# Mutations in a two-helix minibinder against the IrrE N-terminal-like domain-containing protein from Ligilactobacillus

The target was the IrrE N-terminal-like domain-containing protein from Ligilactobacillus; the sequence used may be one domain of it: MMFNHRIDTFLKENNITVVFLDDLNGKGLYIPKERTIILKSELPKEEQILVLLHEIGHLINDENVPGSYNNYYAPRSKMENKANDFMLRELLCSYLLTTGAEPADINCVAFLECEKLPLSLENDVKRILSEGTTKIGIC

The binder was a 68-residue minibinder, and its starting sequence served as the incumbent at the outset: PSEKEELREAKGKMERVKEYAEEEGISFELLAGIFKALFEEISKRLGFSEEQKKALREKIKELLKEYQ

The complexes were generated by a model and the effects on binding were predicted by scoring those interfaces; nothing was measured, and whether any design really binds is unknown.

## R16Y + L30Y

Relative to the incumbent, the R16Y + L30Y mutant was predicted to bind much worse. In the incumbent, binder R16, on helix 1, packed against target E34 and formed a salt bridge with it. Binder L30, on helix 2, made only faint contact with target L21 and L24. The mutant gave no reliable modelled complex, so no new contacts can be described for either tyrosine. Tyrosine is uncharged at neutral pH and cannot replace the salt bridge to E34, which may have contributed to the loss. The two mutations were made together, so their shares cannot be separated. Neither was kept.

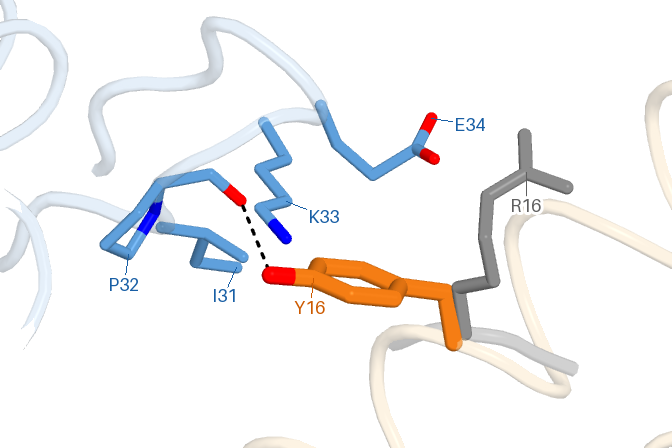
R16Y in close-up, with the old side chain in gray, the new one in orange and target residues I31, P32, K33 and E34 in blue. The close-ups each come from a single predicted structure, whose polar contacts are dashed; a bond that most other predictions lack is treated as absent in the text.

## G33P + A37R

The consequence of G33P + A37R for complex formation with the target was a predicted loss. Both positions lie on helix 2 of the binder. G33 had only grazed target L21, whereas A37 packed its small methyl group against target V19. The model did not place the mutant with confidence, and the fate of these contacts is therefore unknown. Proline tends to disrupt helices, and arginine brings bulk and charge to a spot that had held a small nonpolar side chain beside a valine; either could have been responsible. The pair was not dissected, and the incumbent was retained unchanged.

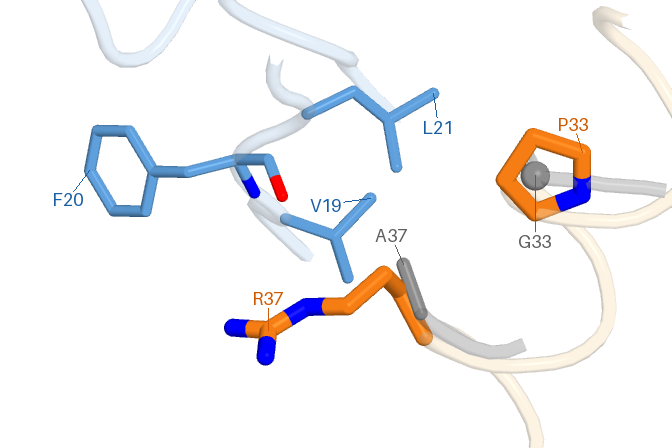
G33P and A37R in close-up, with target residues V19, F20 and L21.

## K13Y

Introducing K13Y into the binder was predicted to weaken binding to the target greatly. K13, on helix 1, was the most heavily engaged binder residue in the incumbent. Its side chain hydrogen-bonded to the backbone of target E34, packed against that residue and formed a salt bridge with it, and also hydrogen-bonded to target T36. For the tyrosine mutant the model offered no dependable arrangement. Tyrosine has a polar hydroxyl but no positive charge, so the loss of the charge pairing with E34 probably mattered. The incumbent stayed as it was.

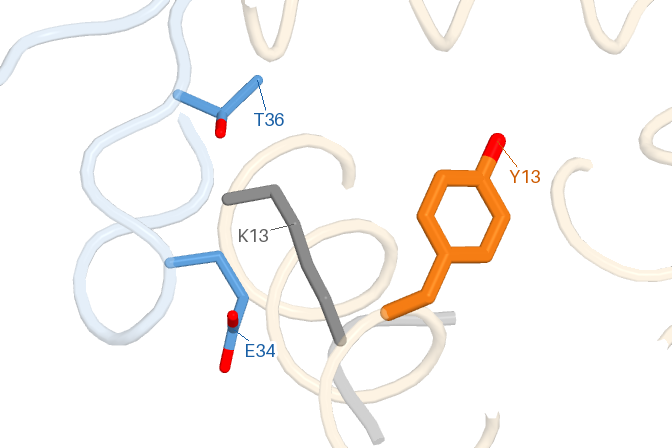
K13Y laid onto the earlier design's pose, with target residues E34 and T36.

## K13N

It would seem that K13N leaves predicted affinity for the target much lower. The same helix 1 position was tested here with a shorter, neutral, polar side chain. The contacts at stake were again the salt bridge, packing and backbone hydrogen bond at target E34, together with the hydrogen bond to target T36. No trustworthy complex was obtained for the mutant. Asparagine can hydrogen-bond, but it is shorter than lysine and carries no charge, which suggests that polarity alone was not enough at this position. K13 was retained.

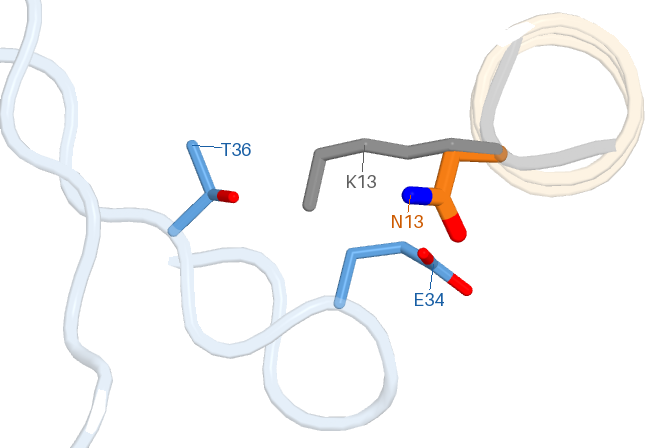
K13N laid onto the earlier design's pose, with target residues E34 and T36.

## L30F

Relative to the incumbent, the L30F mutant was expected to bind worse, according to the predictions. This mutation returned to binder position 30 on helix 2, where leucine lay at the margin of the interface, with slight contact to target L21 and L24. Phenylalanine kept the position nonpolar but added an aromatic ring. The modelled complex was not confident enough to show where that ring would go. The larger side chain may have fitted poorly beside the two leucines, although the faint original contacts do not establish this. The mutation was dropped.

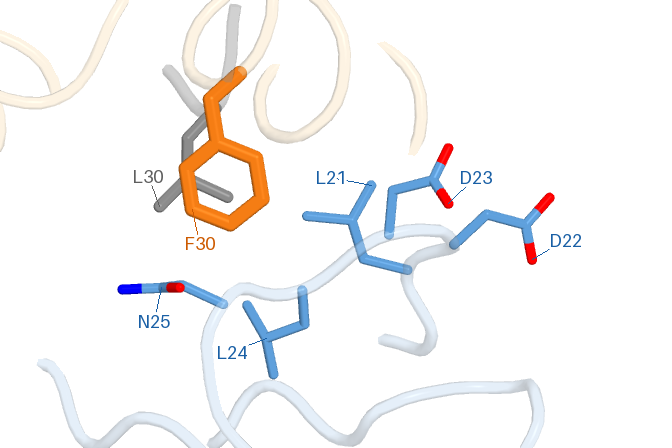
L30F in close-up, with target residues L21, D22, D23, L24 and N25.

## I34F

The consequence of I34F for complex formation with the target was a large predicted loss. I34, on helix 2 of the binder, packed against target I38, one branched aliphatic side chain against another. Phenylalanine is also hydrophobic, yet no convincing pose was found for the mutant, and its contact with I38 could not be confirmed. Since greasy character was preserved, the change in size and shape is the likelier source of the problem. The incumbent kept its isoleucine.

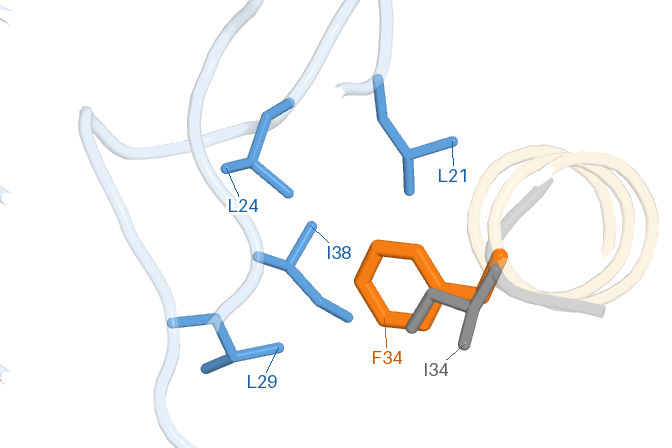
I34F in close-up, with target residues L21, L24, L29 and I38.

## Y20M

Introducing Y20M into the binder was predicted to weaken binding to the target greatly. Y20 sits on helix 1, and its side chain packed against target I31 in the incumbent. Methionine is nonpolar and flexible and could in principle still meet an isoleucine, but the mutant did not yield a well-defined complex. The aromatic ring of tyrosine, which methionine lacks, may have been important for covering this part of the target. Y20 was left in place.

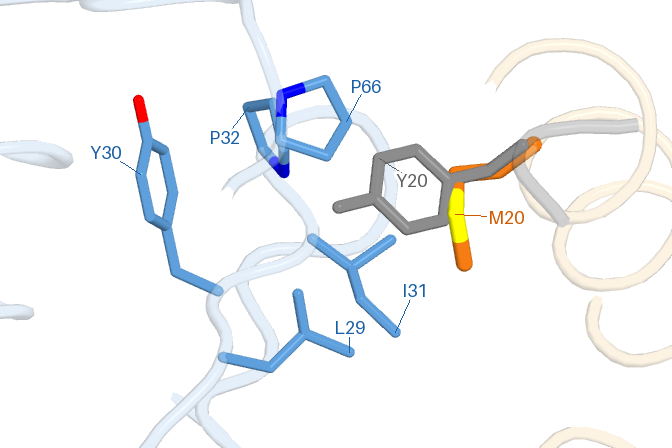
Y20M in close-up, with target residues L29, Y30, I31, P32 and P66.

## I34V + L38M

It would seem that I34V + L38M leaves predicted affinity for the target much lower. Both residues belong to the nonpolar face of binder helix 2: I34 packed against target I38, and L38 against target V19. Each mutation exchanged one hydrophobic side chain for another, valine being smaller than isoleucine and methionine more flexible than leucine. Even so, the model could not settle on a binding arrangement. The result hints that hydrophobicity alone did not satisfy this face and that side-chain shape also counted. Which of the two mutations did more harm was not resolved, and neither was adopted.

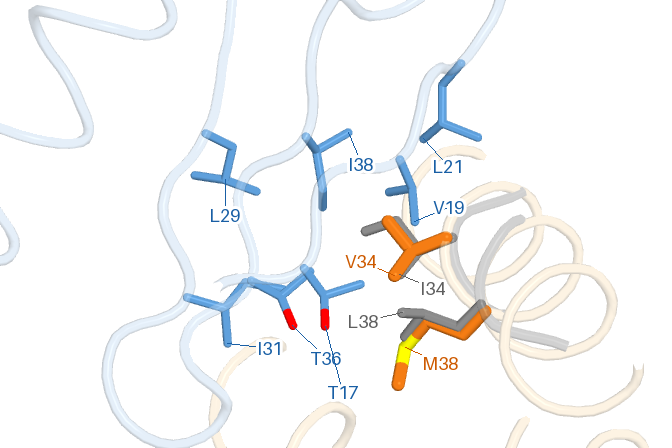
I34V and L38M in close-up, with target residues T17, V19, L21, L29, I31, T36 and I38.

## K13H + L38F

Relative to the incumbent, the K13H + L38F mutant was predicted to bind much worse. The first mutation affected the helix 1 lysine that held target E34 and T36; the second affected the helix 2 leucine packed against target V19. With both in place, the predicted complex was too uncertain for any replacement contacts to be read. Histidine is shorter than lysine and mostly uncharged at neutral pH, so a weakened charge pairing with E34 is a plausible contributor. The effect of L38F could not be isolated from it. Both original residues were kept.

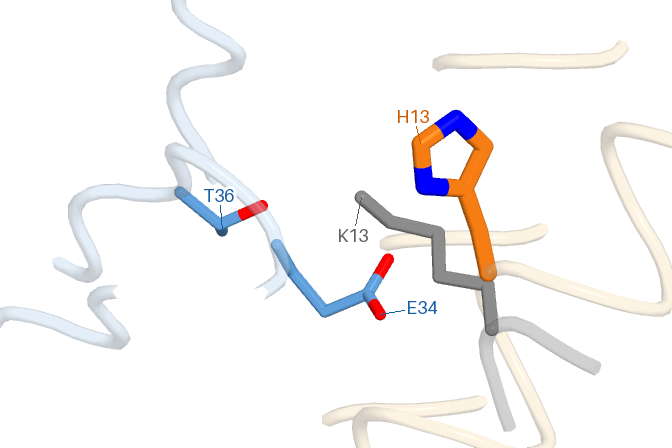
K13H in close-up, with target residues E34 and T36.

## Y20D

The consequence of Y20D for complex formation with the target was a large predicted loss. Here the helix 1 tyrosine that packed against target I31 gave way to a short, negatively charged residue. The mutant had no confidently modelled interface. Aspartate offers neither an aromatic ring nor a nonpolar surface to set against isoleucine, and loss of that packing probably explains at least part of the result. The incumbent was not altered.

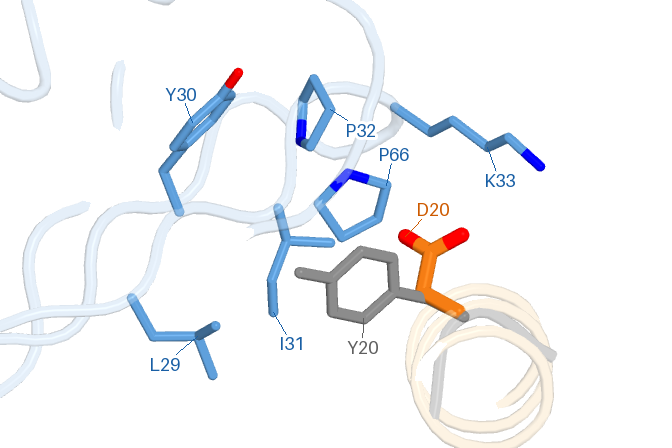
Y20D in close-up, with target residues L29, Y30, I31, P32, K33 and P66.

## K13R + I34Y

Introducing K13R + I34Y into the binder was predicted to weaken binding to the target greatly. On helix 1, K13R retained the positive charge facing target E34 but changed the size and shape of the side chain that also reached T36. On helix 2, I34Y replaced the isoleucine packed against target I38 with a larger, aromatic and partly polar residue. No firm complex emerged from the model. The added bulk of tyrosine may have been poorly accommodated near I38, but this mutant alone could not show whether arginine was tolerated at position 13. The incumbent was retained.

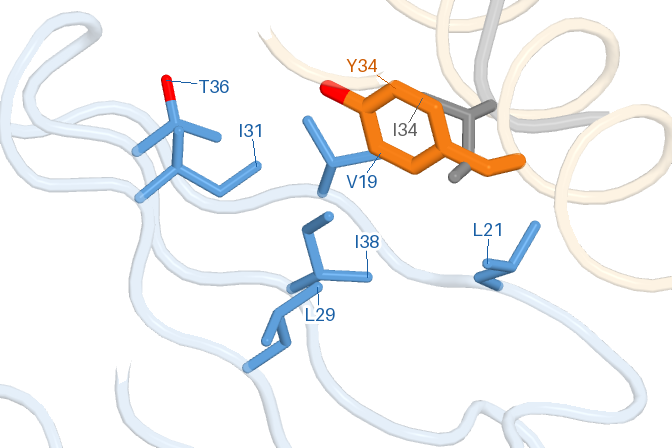
I34Y in close-up, with target residues V19, L21, L29, I31, T36 and I38.

## K11Q

It would seem that K11Q leaves predicted affinity for the target higher. K11 lies on helix 1 of the binder and had no steady contact with the target. Glutamine, which is polar but uncharged, had none either. The contacts at this position therefore do not explain the gain, and its origin remains open. K11Q was carried forward, and the design containing it became the new incumbent.

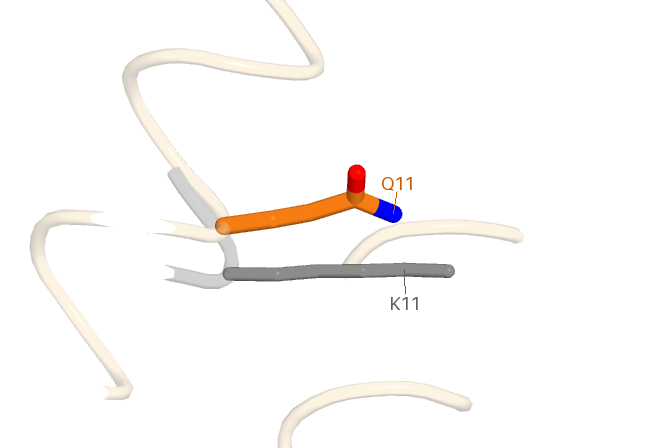
K11Q in close-up, with no target residue near enough to be drawn.

## K13L

Relative to the incumbent, the K13L mutant was predicted to bind much worse. In the K11Q background, K13 still packed against target E34 and hydrogen-bonded to its backbone and to T36, although the model no longer registered a salt bridge. Leucine exchanged this charged side chain for a purely hydrophobic one, and the resulting complex could not be modelled reliably. A leucine side chain can neither hydrogen-bond nor pair with the charge on E34, which probably accounts for much of the loss. K13 stayed, as did K11Q.

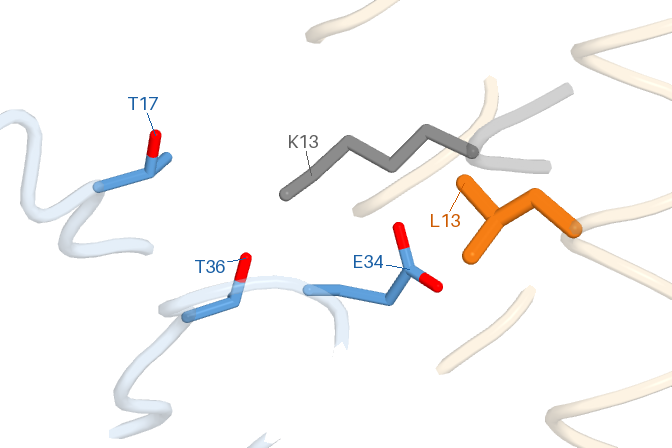
K13L in close-up, with target residues T17, E34 and T36.

## V17I

The consequence of V17I for complex formation with the target was a predicted gain. V17, on helix 1, had packed against target I31. The isoleucine kept that contact and also packed against target E34, while the nearby binder residue K13 no longer packed against E34. Isoleucine is one methylene group larger than valine, and the extra nonpolar surface may have helped. V17I joined K11Q in the incumbent.

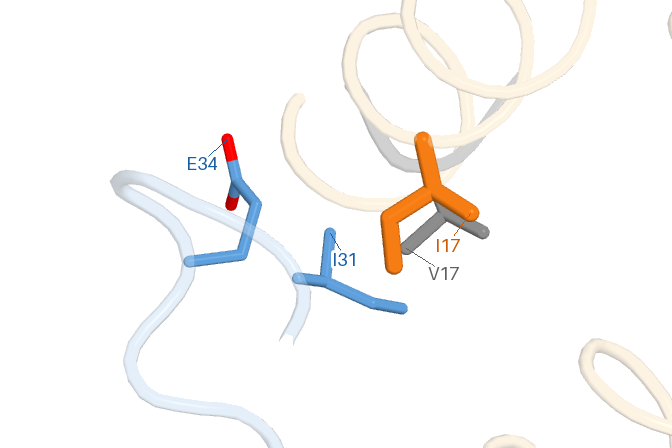
V17I in close-up, with target residues I31 and E34.

## I26F + K44R

Introducing I26F + K44R into the binder was predicted to improve binding to the target. I26 sits in the loop between the two helices and had no steady contact with the target; phenylalanine at this position packed against target L29. K44, on helix 2, made no steady contact either before or after its replacement by arginine, which preserved the positive charge. Elsewhere, the salt bridge between binder K13 and target E34 reappeared. The new aromatic packing on L29 is a reasonable explanation for the gain, but the mutations were not tested separately, so a contribution from K44R cannot be excluded. Both were carried forward with K11Q and V17I.

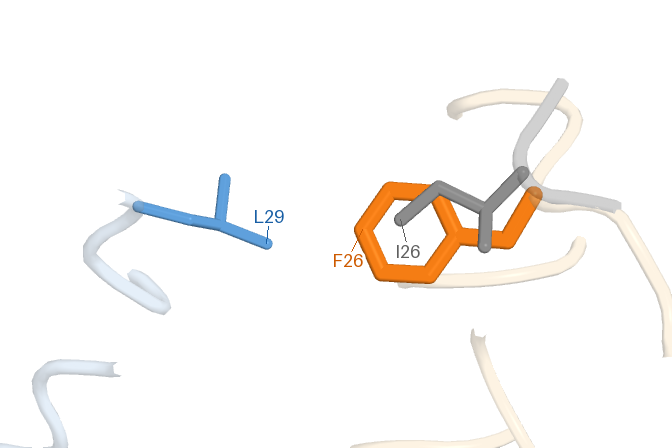
I26F in close-up, with target residue L29.

## I34Y

It would seem that I34Y leaves predicted affinity for the target much lower. This mutation, seen earlier alongside K13R, was now tested alone in the updated incumbent. Isoleucine on helix 2 still packed against target I38, and with tyrosine in its place the model again lacked a confident complex. The added size and polarity probably suited this nonpolar contact poorly. I34Y was thus predicted to be harmful without any change at K13, which leaves the effect of K13R unresolved. I34 was kept.

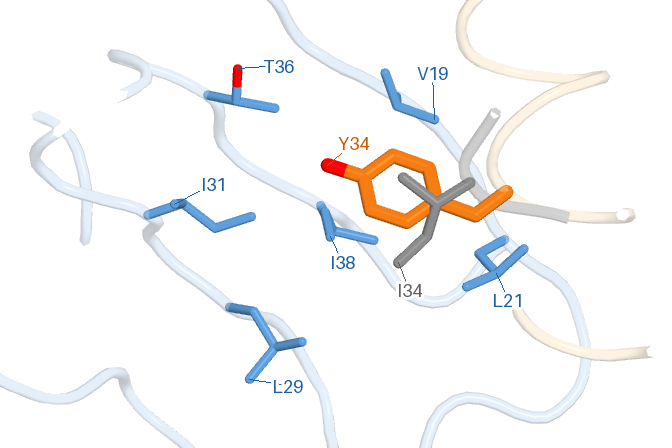
I34Y in close-up, with target residues V19, L21, L29, I31, T36 and I38.

## K13D

Relative to the incumbent, the K13D mutant was predicted to bind much worse. K13 on helix 1 was again forming a salt bridge with target E34, along with hydrogen bonds to the E34 backbone and to T36. Aspartate reversed the charge, and no dependable complex was predicted. Two negative side chains facing each other would be expected to repel, a likely reason for the loss. The incumbent was unchanged.

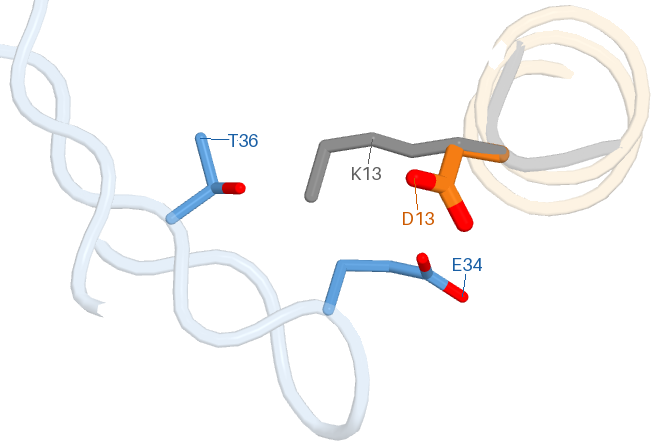
K13D laid onto the earlier design's pose, with target residues E34 and T36.

## Final design

The best design was the last incumbent, which carried K11Q, V17I, I26F and K44R. It was predicted to bind far better than the starting design, and its modelled interface was confident. Its sequence was: PSEKEELREAQGKMERIKEYAEEEGFSFELLAGIFKALFEEISRRLGFSEEQKKALREKIKELLKEYQ

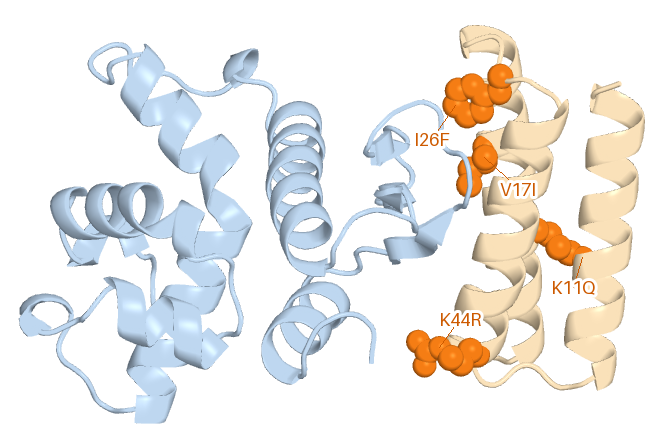
The whole final complex, with the target in pale blue, the binder in pale orange and the side chains that differ from the start shown as orange spheres.

## What this target wants from a binder

The predictions favor a charged and polar anchor beside a nonpolar surface. Binder K13 is the clearest anchor, with a salt bridge to target E34 and hydrogen bonds to the E34 backbone and T36. Tyrosine, asparagine, leucine and aspartate were each predicted to be much worse there. Histidine and arginine appeared only in combination with other mutations, so their own effects remain uncertain. R16 also paired with E34 in the final model and is best kept, although R16Y was never tested alone.

Along helix 1, position 17 favored isoleucine over valine against target I31. Position 20 favored tyrosine, which in the final model packed against I31 and P32; methionine and aspartate were both predicted to be much worse. In the loop, a phenylalanine at position 26 that reaches L29 looks promising, with the reservation that it arrived together with K44R.

Helix 2 calls for closely matched nonpolar side chains. Isoleucine at position 34 suited target I38, and phenylalanine and tyrosine were predicted not to; valine was tested only with L38M. Leucine at position 38 and alanine at position 37 packed against V19, but the mutations tried there always came in pairs, so the case for keeping them is weaker. L30 is better not enlarged to phenylalanine. E41, which packed against V19, and R45, which hydrogen-bonded to T17, were never varied.

The predictions therefore advise against removing or reversing the charge at K13, placing aromatic bulk at I34, or giving up the ring at Y20. They also suggest that positions without target contact deserve testing: K11Q was predicted to help, for reasons the contacts do not reveal.